# Fitting an antibody Fv to a DUF493 domain

A tyrosine on a β-strand marks this binding site, lying where both chains of an antibody can reach it. Around it are a serine-rich loop, a hydrophobic C-terminal tail and an N-terminal helix. The target is a DUF493 domain-containing protein from Desulfovibrionaceae. Nothing here has been tested at the bench: structures and outcomes alike are computed predictions.

Target sequence: MLTDQALESLRKKLEECHEWPCRYMFKFIVPQEQSHQLCAVLDMMPACERASSSGKYVSITIEEKMSSPDEVVMIYQKASTVPGVLAL

Starting Fv: VH: EVQLVESGGGLVQPGGSLRLSCAASGFDFDDSVMHWVRQAPGKGLEWVASITISISLISYADSVKGRFTISADTSKNTAYLQMNSLRAEDTAVYYCARVSFNFDDDSDNDYSAYWGQGTLVTVSS VL: DIQMTQSPSSLSASVGDRVTITCRASQSLSYLGLAWYQQKPGKAPKLLIYSVDNLQSGVPSRFSGSRSGTDFTLTISSLQPEDFATYYCQQIHFDNILTFGQGTKVELK

Binder residues carry the label HC (heavy chain) or LC (light chain), and unlabelled residues belong to the target. Numbering is sequential along each chain and follows no antibody scheme. Each design is made from, and compared with, the best one so far, called the reference.

At the start, CDR-H3 covers Ile29, Tyr57 and the Ser52–Ser54 loop, with CDR-L2 nearby at Lys56. CDR-H2 meets the N-terminal helix and Leu88, while CDR-L3 lies between Leu2 and the tail.

## Design 1

LC p.Leu32Arg leaves computed binding essentially unchanged. In CDR-L1, the leucine only grazes Tyr57, whereas the arginine forms a salt bridge with Glu33 and a backbone hydrogen bond to Tyr57. Meanwhile CDR-H3 exchanges hydrogen bonds around Ser53, and HC Phe103 loses its packing against Tyr57 and Val58. Gains and losses may cancel, and the mutation is not kept.

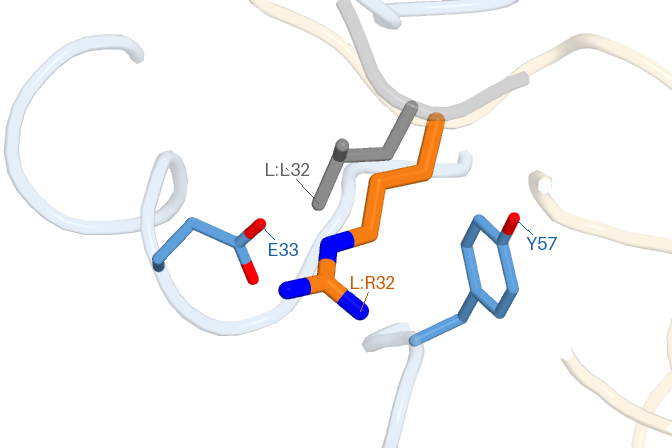
LC p.Leu32Arg beside Glu33 and Tyr57, with the old side chain gray, the new one orange and target residues blue. Here and below, any dashes link polar atoms that lie close in one sampled model; the text follows the consensus of the predictions, so the two can differ.

## Design 2

With HC p.Ile58Trp/p.Phe103Asn and LC p.Leu32Arg/p.Phe94Met, the Fv is expected to be a far weaker binder. It cannot be placed reliably on the target, so its contacts are unknown. In the reference, HC Phe103 spreads across the strands around Ile29, LC Phe94 nestles against the tail, and HC Ile58 rests on Ser9. Removing both aromatic rings is a plausible cause, although no single mutation can be blamed.

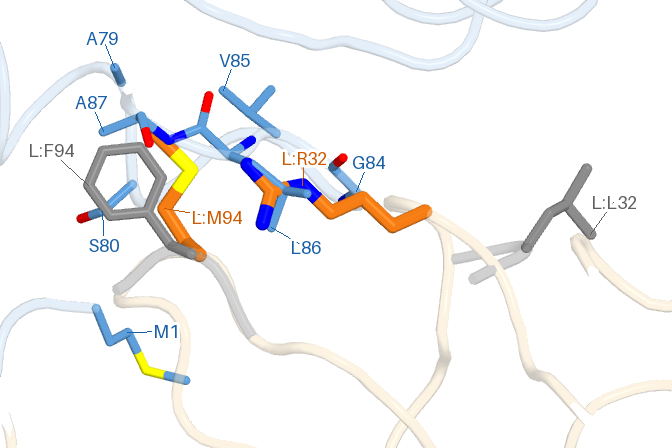
LC p.Leu32Arg/p.Phe94Met laid onto the reference pose, with Ala79, Ser80 and Gly84–Ala87.

## Design 3

The combination of HC p.Val33Leu/p.Asp105Glu and LC p.Tyr31Val/p.Phe94Trp ranks level with the reference and is set aside. LC Trp94 keeps the phenylalanine's packing partners and adds Tyr76, but lacks its backbone hydrogen bond with Ala87. HC Leu33 settles against Leu88, while HC Glu105 and LC Val31 make little or no contact. The pocket beside the tail appears to accept a larger aromatic ring.

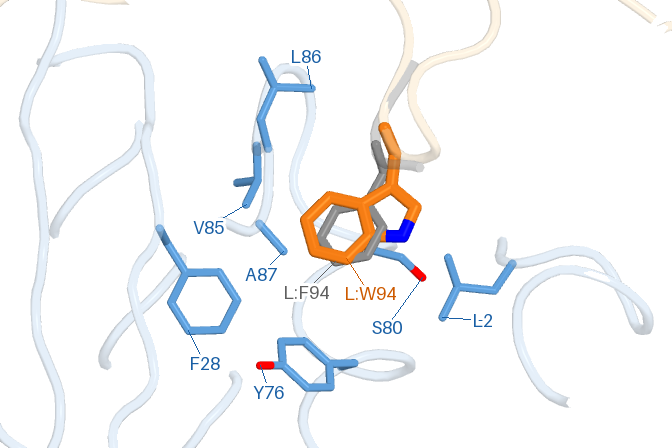
LC p.Phe94Trp among Leu2, Phe28, Tyr76, Ser80 and Val85–Ala87.

## Design 4

Computed binding goes down sharply with HC p.Phe103Leu/p.Asp110Thr and LC p.Asp95Ser. Of the broad surface under the original ring, HC Leu103 retains only Ile29 and Ser59. HC Asp110 hydrogen-bonds to Ser52, Ser53 and Ser54, but the threonine makes no lasting contact. A carboxylate suits a loop rich in hydroxyls and backbone amides, and a short neutral side chain is a poor substitute. LC Ser95 gains a hydrogen bond to the Ala87 backbone, apparently too little to compensate.

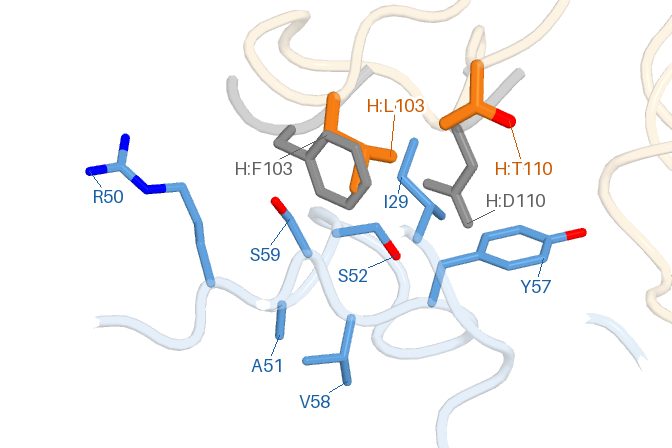
HC p.Phe103Leu/p.Asp110Thr with Ile29, Arg50–Ser52 and Tyr57–Ser59.

## Design 5

LC p.Asn54Asp is computed to be neutral. In CDR-L2, a hydrogen bond to Lys56 becomes a salt bridge, and packing against the lysine persists. Charged groups must shed water to pair, which may explain why the bridge brings no clear gain. The starting Fv remains the reference.

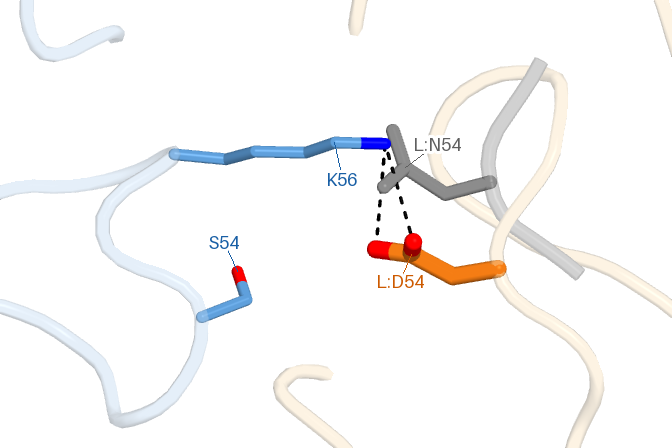
LC p.Asn54Asp next to Ser54 and Lys56 of the target.

## Design 6

HC p.Asp105Phe together with LC p.Ser51Asn/p.Asn54Thr/p.Asp95Asn ranks about the same and is not retained. The aspartate has no steady partner, whereas HC Phe105 lies against Ile29, Ala51, Ser52, Tyr57 and Ser59. However, HC Phe101 gives up Ile29, and HC Phe103 gives up Ala51 and Ser52, so the new ring seems mostly to take over surface already covered. LC Thr54 nearly lets go of Lys56, while LC Asn51 hydrogen-bonds to that lysine and LC Asn95 to the Ala87 backbone.

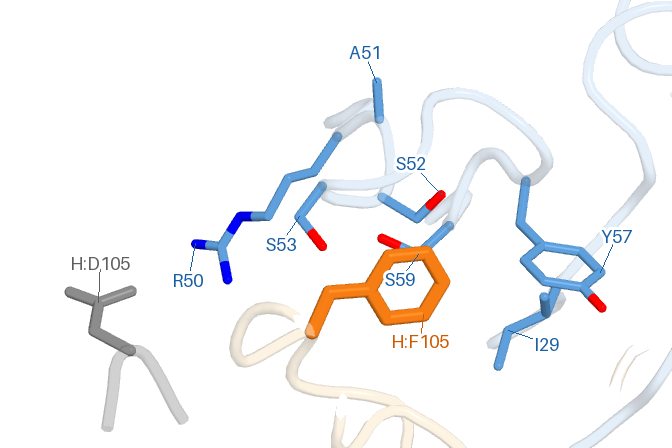
HC p.Asp105Phe near Ile29, Ala51, Ser52 and Tyr57, with the old binder laid onto the new pose.

## Design 7

HC p.Val33Arg/p.Ile55Phe/p.Asp105Glu with LC p.Phe94Lys is predicted to diminish binding greatly. LC Lys94 reaches Met1 and Ser80 but abandons the ring's hydrophobic partners, including Leu2, Phe28, Val85 and Leu86. A flexible, charged chain is an unlikely fit for that pocket. The other mutations may contribute: HC Phe55 trades Tyr76 for Leu10 and Ala87, and HC Arg33 brings another charge to the tail, bonding to the Ala87 backbone.

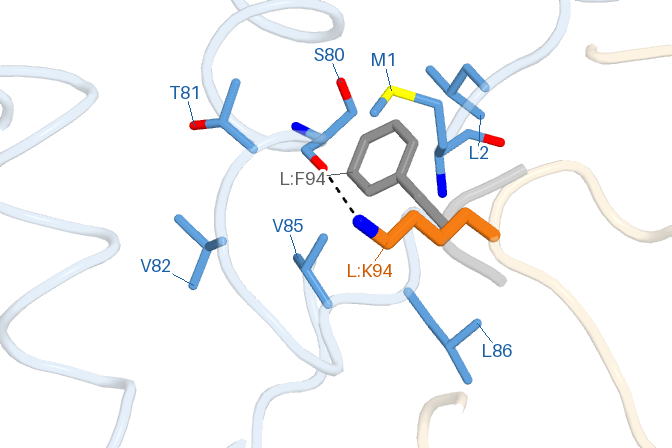
LC p.Phe94Lys with Met1, Leu2, Ser80, Val85 and Leu86.

## Design 8

Carrying HC p.Asp30Ser and LC p.Leu32Arg/p.Asn54Asp/p.Ile92Met, this design is expected to be a stronger binder and becomes the reference. LC Arg32 pairs with Glu33 and LC Asp54 with Lys56. LC Met92 touches Leu86 as the isoleucine does, and HC position 30 stays out of contact.

Neither salt bridge improves the ranking alone (designs 1 and 5). Small benefits may add up here, or the other two mutations may help in ways the contacts do not reveal. All four are carried forward.

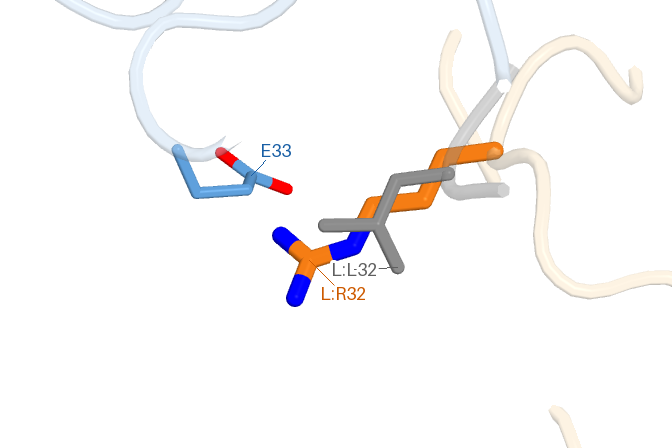
LC p.Leu32Arg with Glu33.

## Design 9

Computed binding goes up with LC p.His93Thr, which joins the reference. Both histidine and threonine merely brush Leu86, so direct contact does not explain the gain. The differences appear in neighbouring CDR-L1, where LC Ser30 now packs against Pro83, and LC Arg32 against Pro31 and Tyr57. The smaller residue in CDR-L3 may let that loop settle closer to the target.

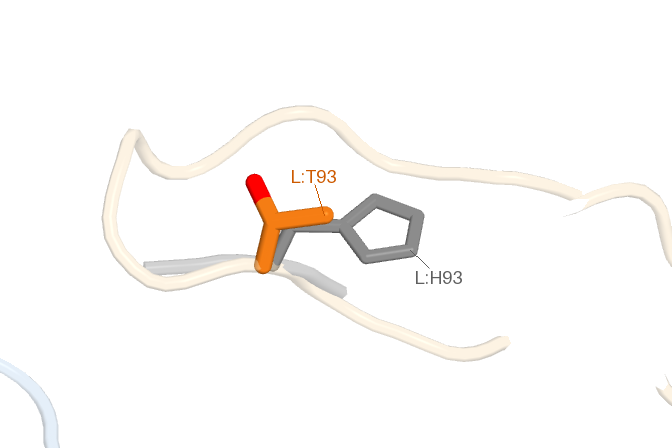
LC p.His93Thr, with no target residue near enough to be drawn.

## Design 10

HC p.Val99Leu with LC p.Asp95Glu/p.Asn96Gln is predicted to boost binding, and this design becomes the reference. Longer by one methylene, LC Glu95 reaches Ala6 and keeps Leu2 and the Thr3 backbone, though it releases the Thr3 side chain. HC Leu99 stays off the target, and LC Gln96 only skims Leu86. Elsewhere, HC Ile55 and HC Leu57 gain Leu10, while LC Asp53 loses its salt bridge with Lys56. Fuller packing along the N-terminal helix is a likely reason, but the three mutations cannot be separated.

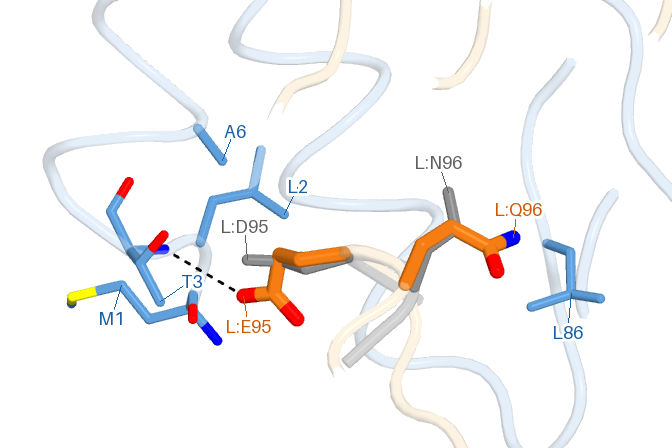
LC p.Asp95Glu/p.Asn96Gln with Met1–Thr3, Ala6 and Leu86.

## Design 11

HC p.Thr52Tyr is computed to be strongly unfavorable. The tyrosine keeps the threonine's contact with Leu88 and even hydrogen-bonds to its backbone, and CDR-L3 gains bonds to Ala87. Yet HC Ile55 comes away from Tyr76 and Leu88, and HC Ile58 no longer packs against Ser9. The bulky ring probably displaces its CDR-H2 neighbours, costing more in packing than the hydrogen bonds return.

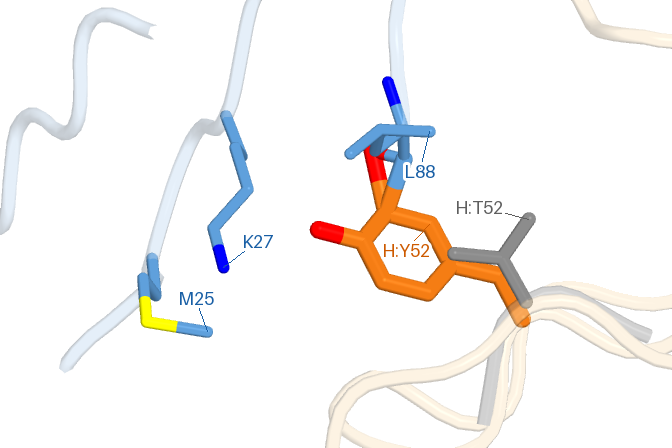
HC p.Thr52Tyr near Met25, Lys27 and Leu88, with the old binder laid onto the new pose.

## Design 12

The ranking hardly moves with HC p.Asn102Asp/p.Phe103Ile and LC p.Met92Tyr, so the reference stands. HC Ile103 preserves most of the ring's packing, losing Ala51 and the backbone hydrogen bond to Arg50. LC Tyr92 leans on Leu86, and HC Asp102 has no steady partner. In this company at least, a branched aliphatic residue can stand in for HC Phe103.

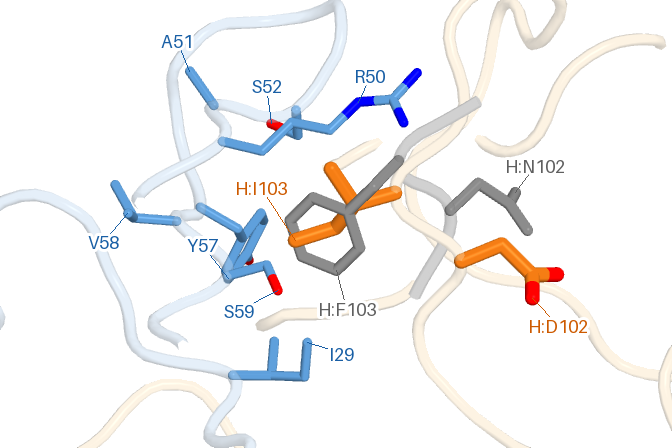
HC p.Asn102Asp/p.Phe103Ile with Ile29, Arg50–Ser52 and Tyr57–Ser59.

## Design 13

LC p.Tyr31Arg has no clear effect on predicted binding and is not kept. The tyrosine rests on Gly84, whereas the arginine finds no stable contact. Its neighbour LC Arg32 picks up Gly84 and Leu86, which may make up for the loss.

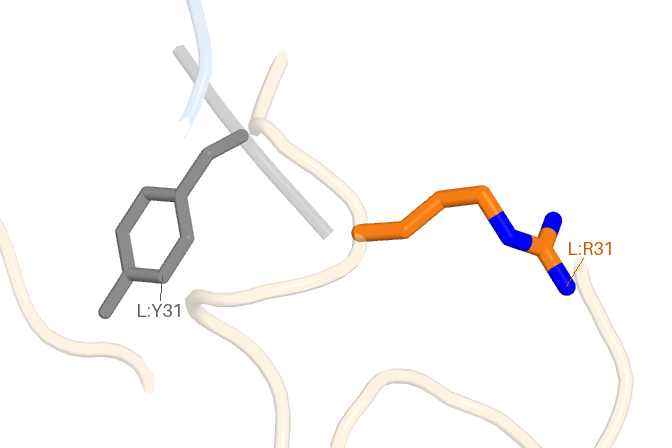
LC p.Tyr31Arg, with the old binder laid onto the new pose and no target residue close enough to show.

## Design 14

With LC p.Asp54Tyr, the Fv is expected to bind about as well as before. The salt bridge to Lys56 disappears, but the ring still lies against the lysine. As in design 5, this charge pair seems to matter little by itself. The reference keeps the aspartate.

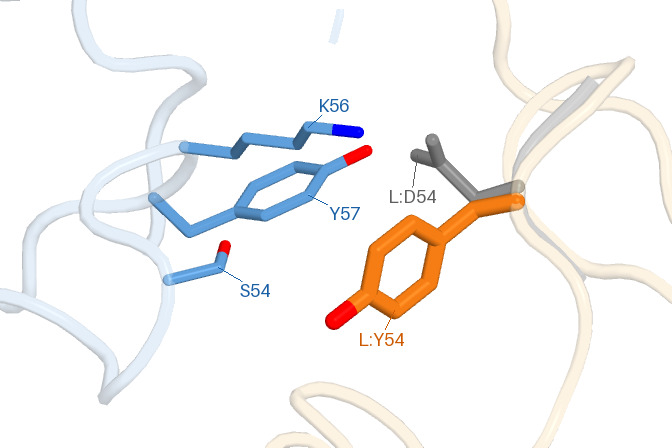
LC p.Asp54Tyr beside the target's Ser54, Lys56 and Tyr57.

## Design 15

HC p.Ile53Gln/p.Ile55Gly/p.Ser107Ile with LC p.Tyr31Arg ranks far worse. HC Ile55 spans Leu10, Tyr76 and Leu88, and glycine gives them all up while probably loosening the loop. HC Ser56 also loses its backbone hydrogen bond to Ser9. HC Gln53 makes no steady contact, HC Ile107 gains a backbone bond to Ser53, and the LC mutation is neutral alone. The glycine is therefore the leading suspect, though it is not tested separately.

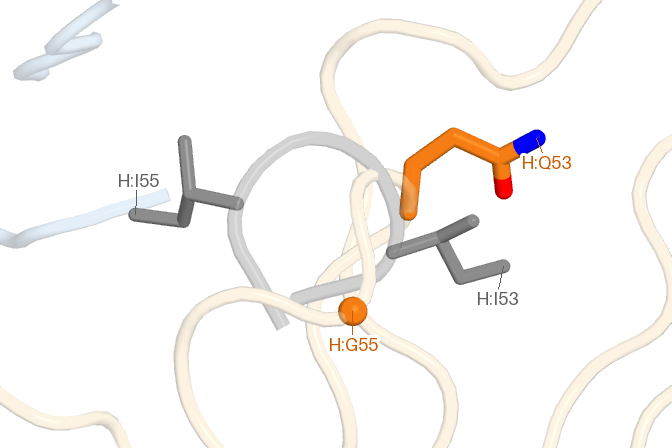
HC p.Ile53Gln/p.Ile55Gly, with the old binder laid onto the new pose and no target residue within drawing range.

## Design 16

Computed binding holds steady with HC p.Asp105Thr, and the reference is unchanged. The aspartate has only a glancing contact with Arg50, and the threonine has none that lasts. Together with designs 3 and 6, this suggests a tolerant position in CDR-H3.

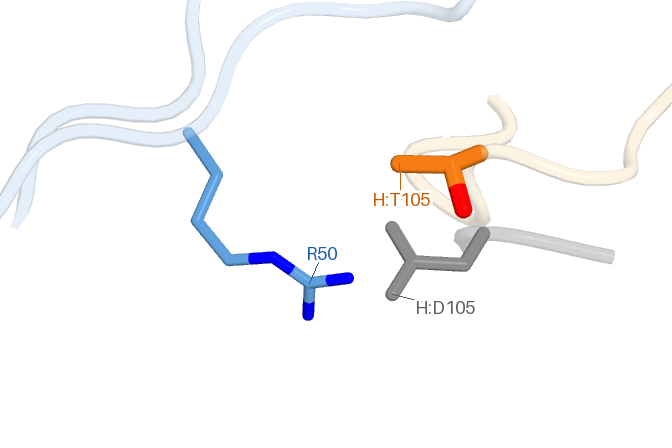
HC p.Asp105Thr near Arg50.

## Design 17

A much weaker binder is expected from HC p.Ser54Val/p.Ser56Asp with LC p.Phe94Arg. LC Arg94 hydrogen-bonds to the Ser80 backbone but reproduces none of the ring's packing, echoing the lysine of design 7. Although HC Val54 gains a backbone bond to Lys13, HC Asp56 scarcely reaches Ser9, HC Leu57 leaves Leu10, and HC Ile58 leaves Ser9. Both the pocket and the helix lose contact, and either could account for the fall.

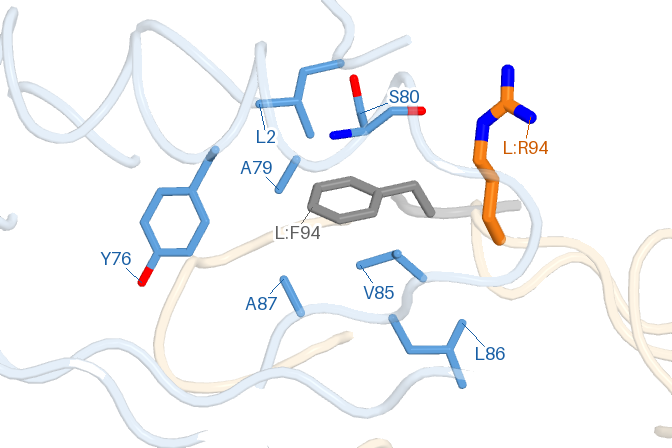
LC p.Phe94Arg among Leu2, Tyr76, Ala79, Ser80 and Val85–Ala87.

## Design 18

LC p.Leu29Val/p.Arg32Ile/p.Glu95Asp is predicted to diminish binding severely. LC Asp95 regains the Thr3 side chain but loses Ala6, and HC Ile55 and HC Leu57 both lose Leu10, reversing the helix contacts gained in design 10. LC Ile32 packs against Pro31 and Tyr57 but removes a positive charge near Glu33, which the reference arginine touches only lightly. LC position 29 stays off the target. Poorer helix packing plausibly contributes, though it may not explain the whole drop.

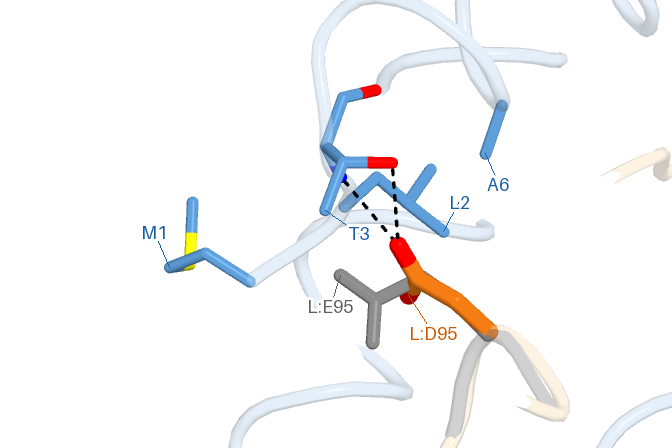
LC p.Glu95Asp with Met1, Leu2, Thr3 and Ala6.

## The resulting Fv

Design 10 is the best overall. It ranks far better than the starting Fv, and its interface is predicted with confidence. It carries HC p.Asp30Ser/p.Val99Leu and LC p.Leu32Arg/p.Asn54Asp/p.Ile92Met/p.His93Thr/p.Asp95Glu/p.Asn96Gln.

Final sequence: VH: EVQLVESGGGLVQPGGSLRLSCAASGFDFSDSVMHWVRQAPGKGLEWVASITISISLISYADSVKGRFTISADTSKNTAYLQMNSLRAEDTAVYYCARLSFNFDDDSDNDYSAYWGQGTLVTVSS VL: DIQMTQSPSSLSASVGDRVTITCRASQSLSYRGLAWYQQKPGKAPKLLIYSVDDLQSGVPSRFSGSRSGTDFTLTISSLQPEDFATYYCQQMTFEQILTFGQGTKVELK

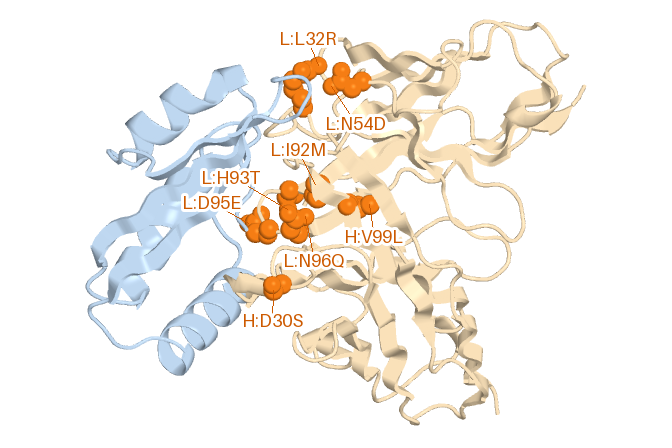
The whole final complex, with the target pale blue, the binder pale orange and side chains that differ from the start as orange spheres.

## What this target wants

The predictions favor hydrophobic side chains on three patches. LC position 94 suits an aromatic ring, phenylalanine or tryptophan, between Leu2 and the tail. HC Phe101 and HC Phe103 cover Ile29 and Tyr57, with isoleucine a possible substitute for the latter phenylalanine. HC Ile55 and HC Leu57 cover the surface around Leu10, next to a compact HC Thr52 at Leu88.

Among polar residues, the favored designs keep HC Asp110 against the serine loop, threonine at LC position 93, and glutamate at LC position 95, long enough to reach Ala6. LC Arg32 and LC Asp54 complement Glu33 and Lys56, although neither is predicted to help alone. LC positions 31 and 54 and HC position 105 tolerate change.

The predictions argue directly against a bulky ring at HC position 52. With the caution due to combined mutations, they also disfavor a positive charge at LC position 94, glycine at HC position 55 and loss of the HC Asp110 carboxylate. Above all, they favor preserving existing hydrophobic packing over adding a hydrogen bond at its expense.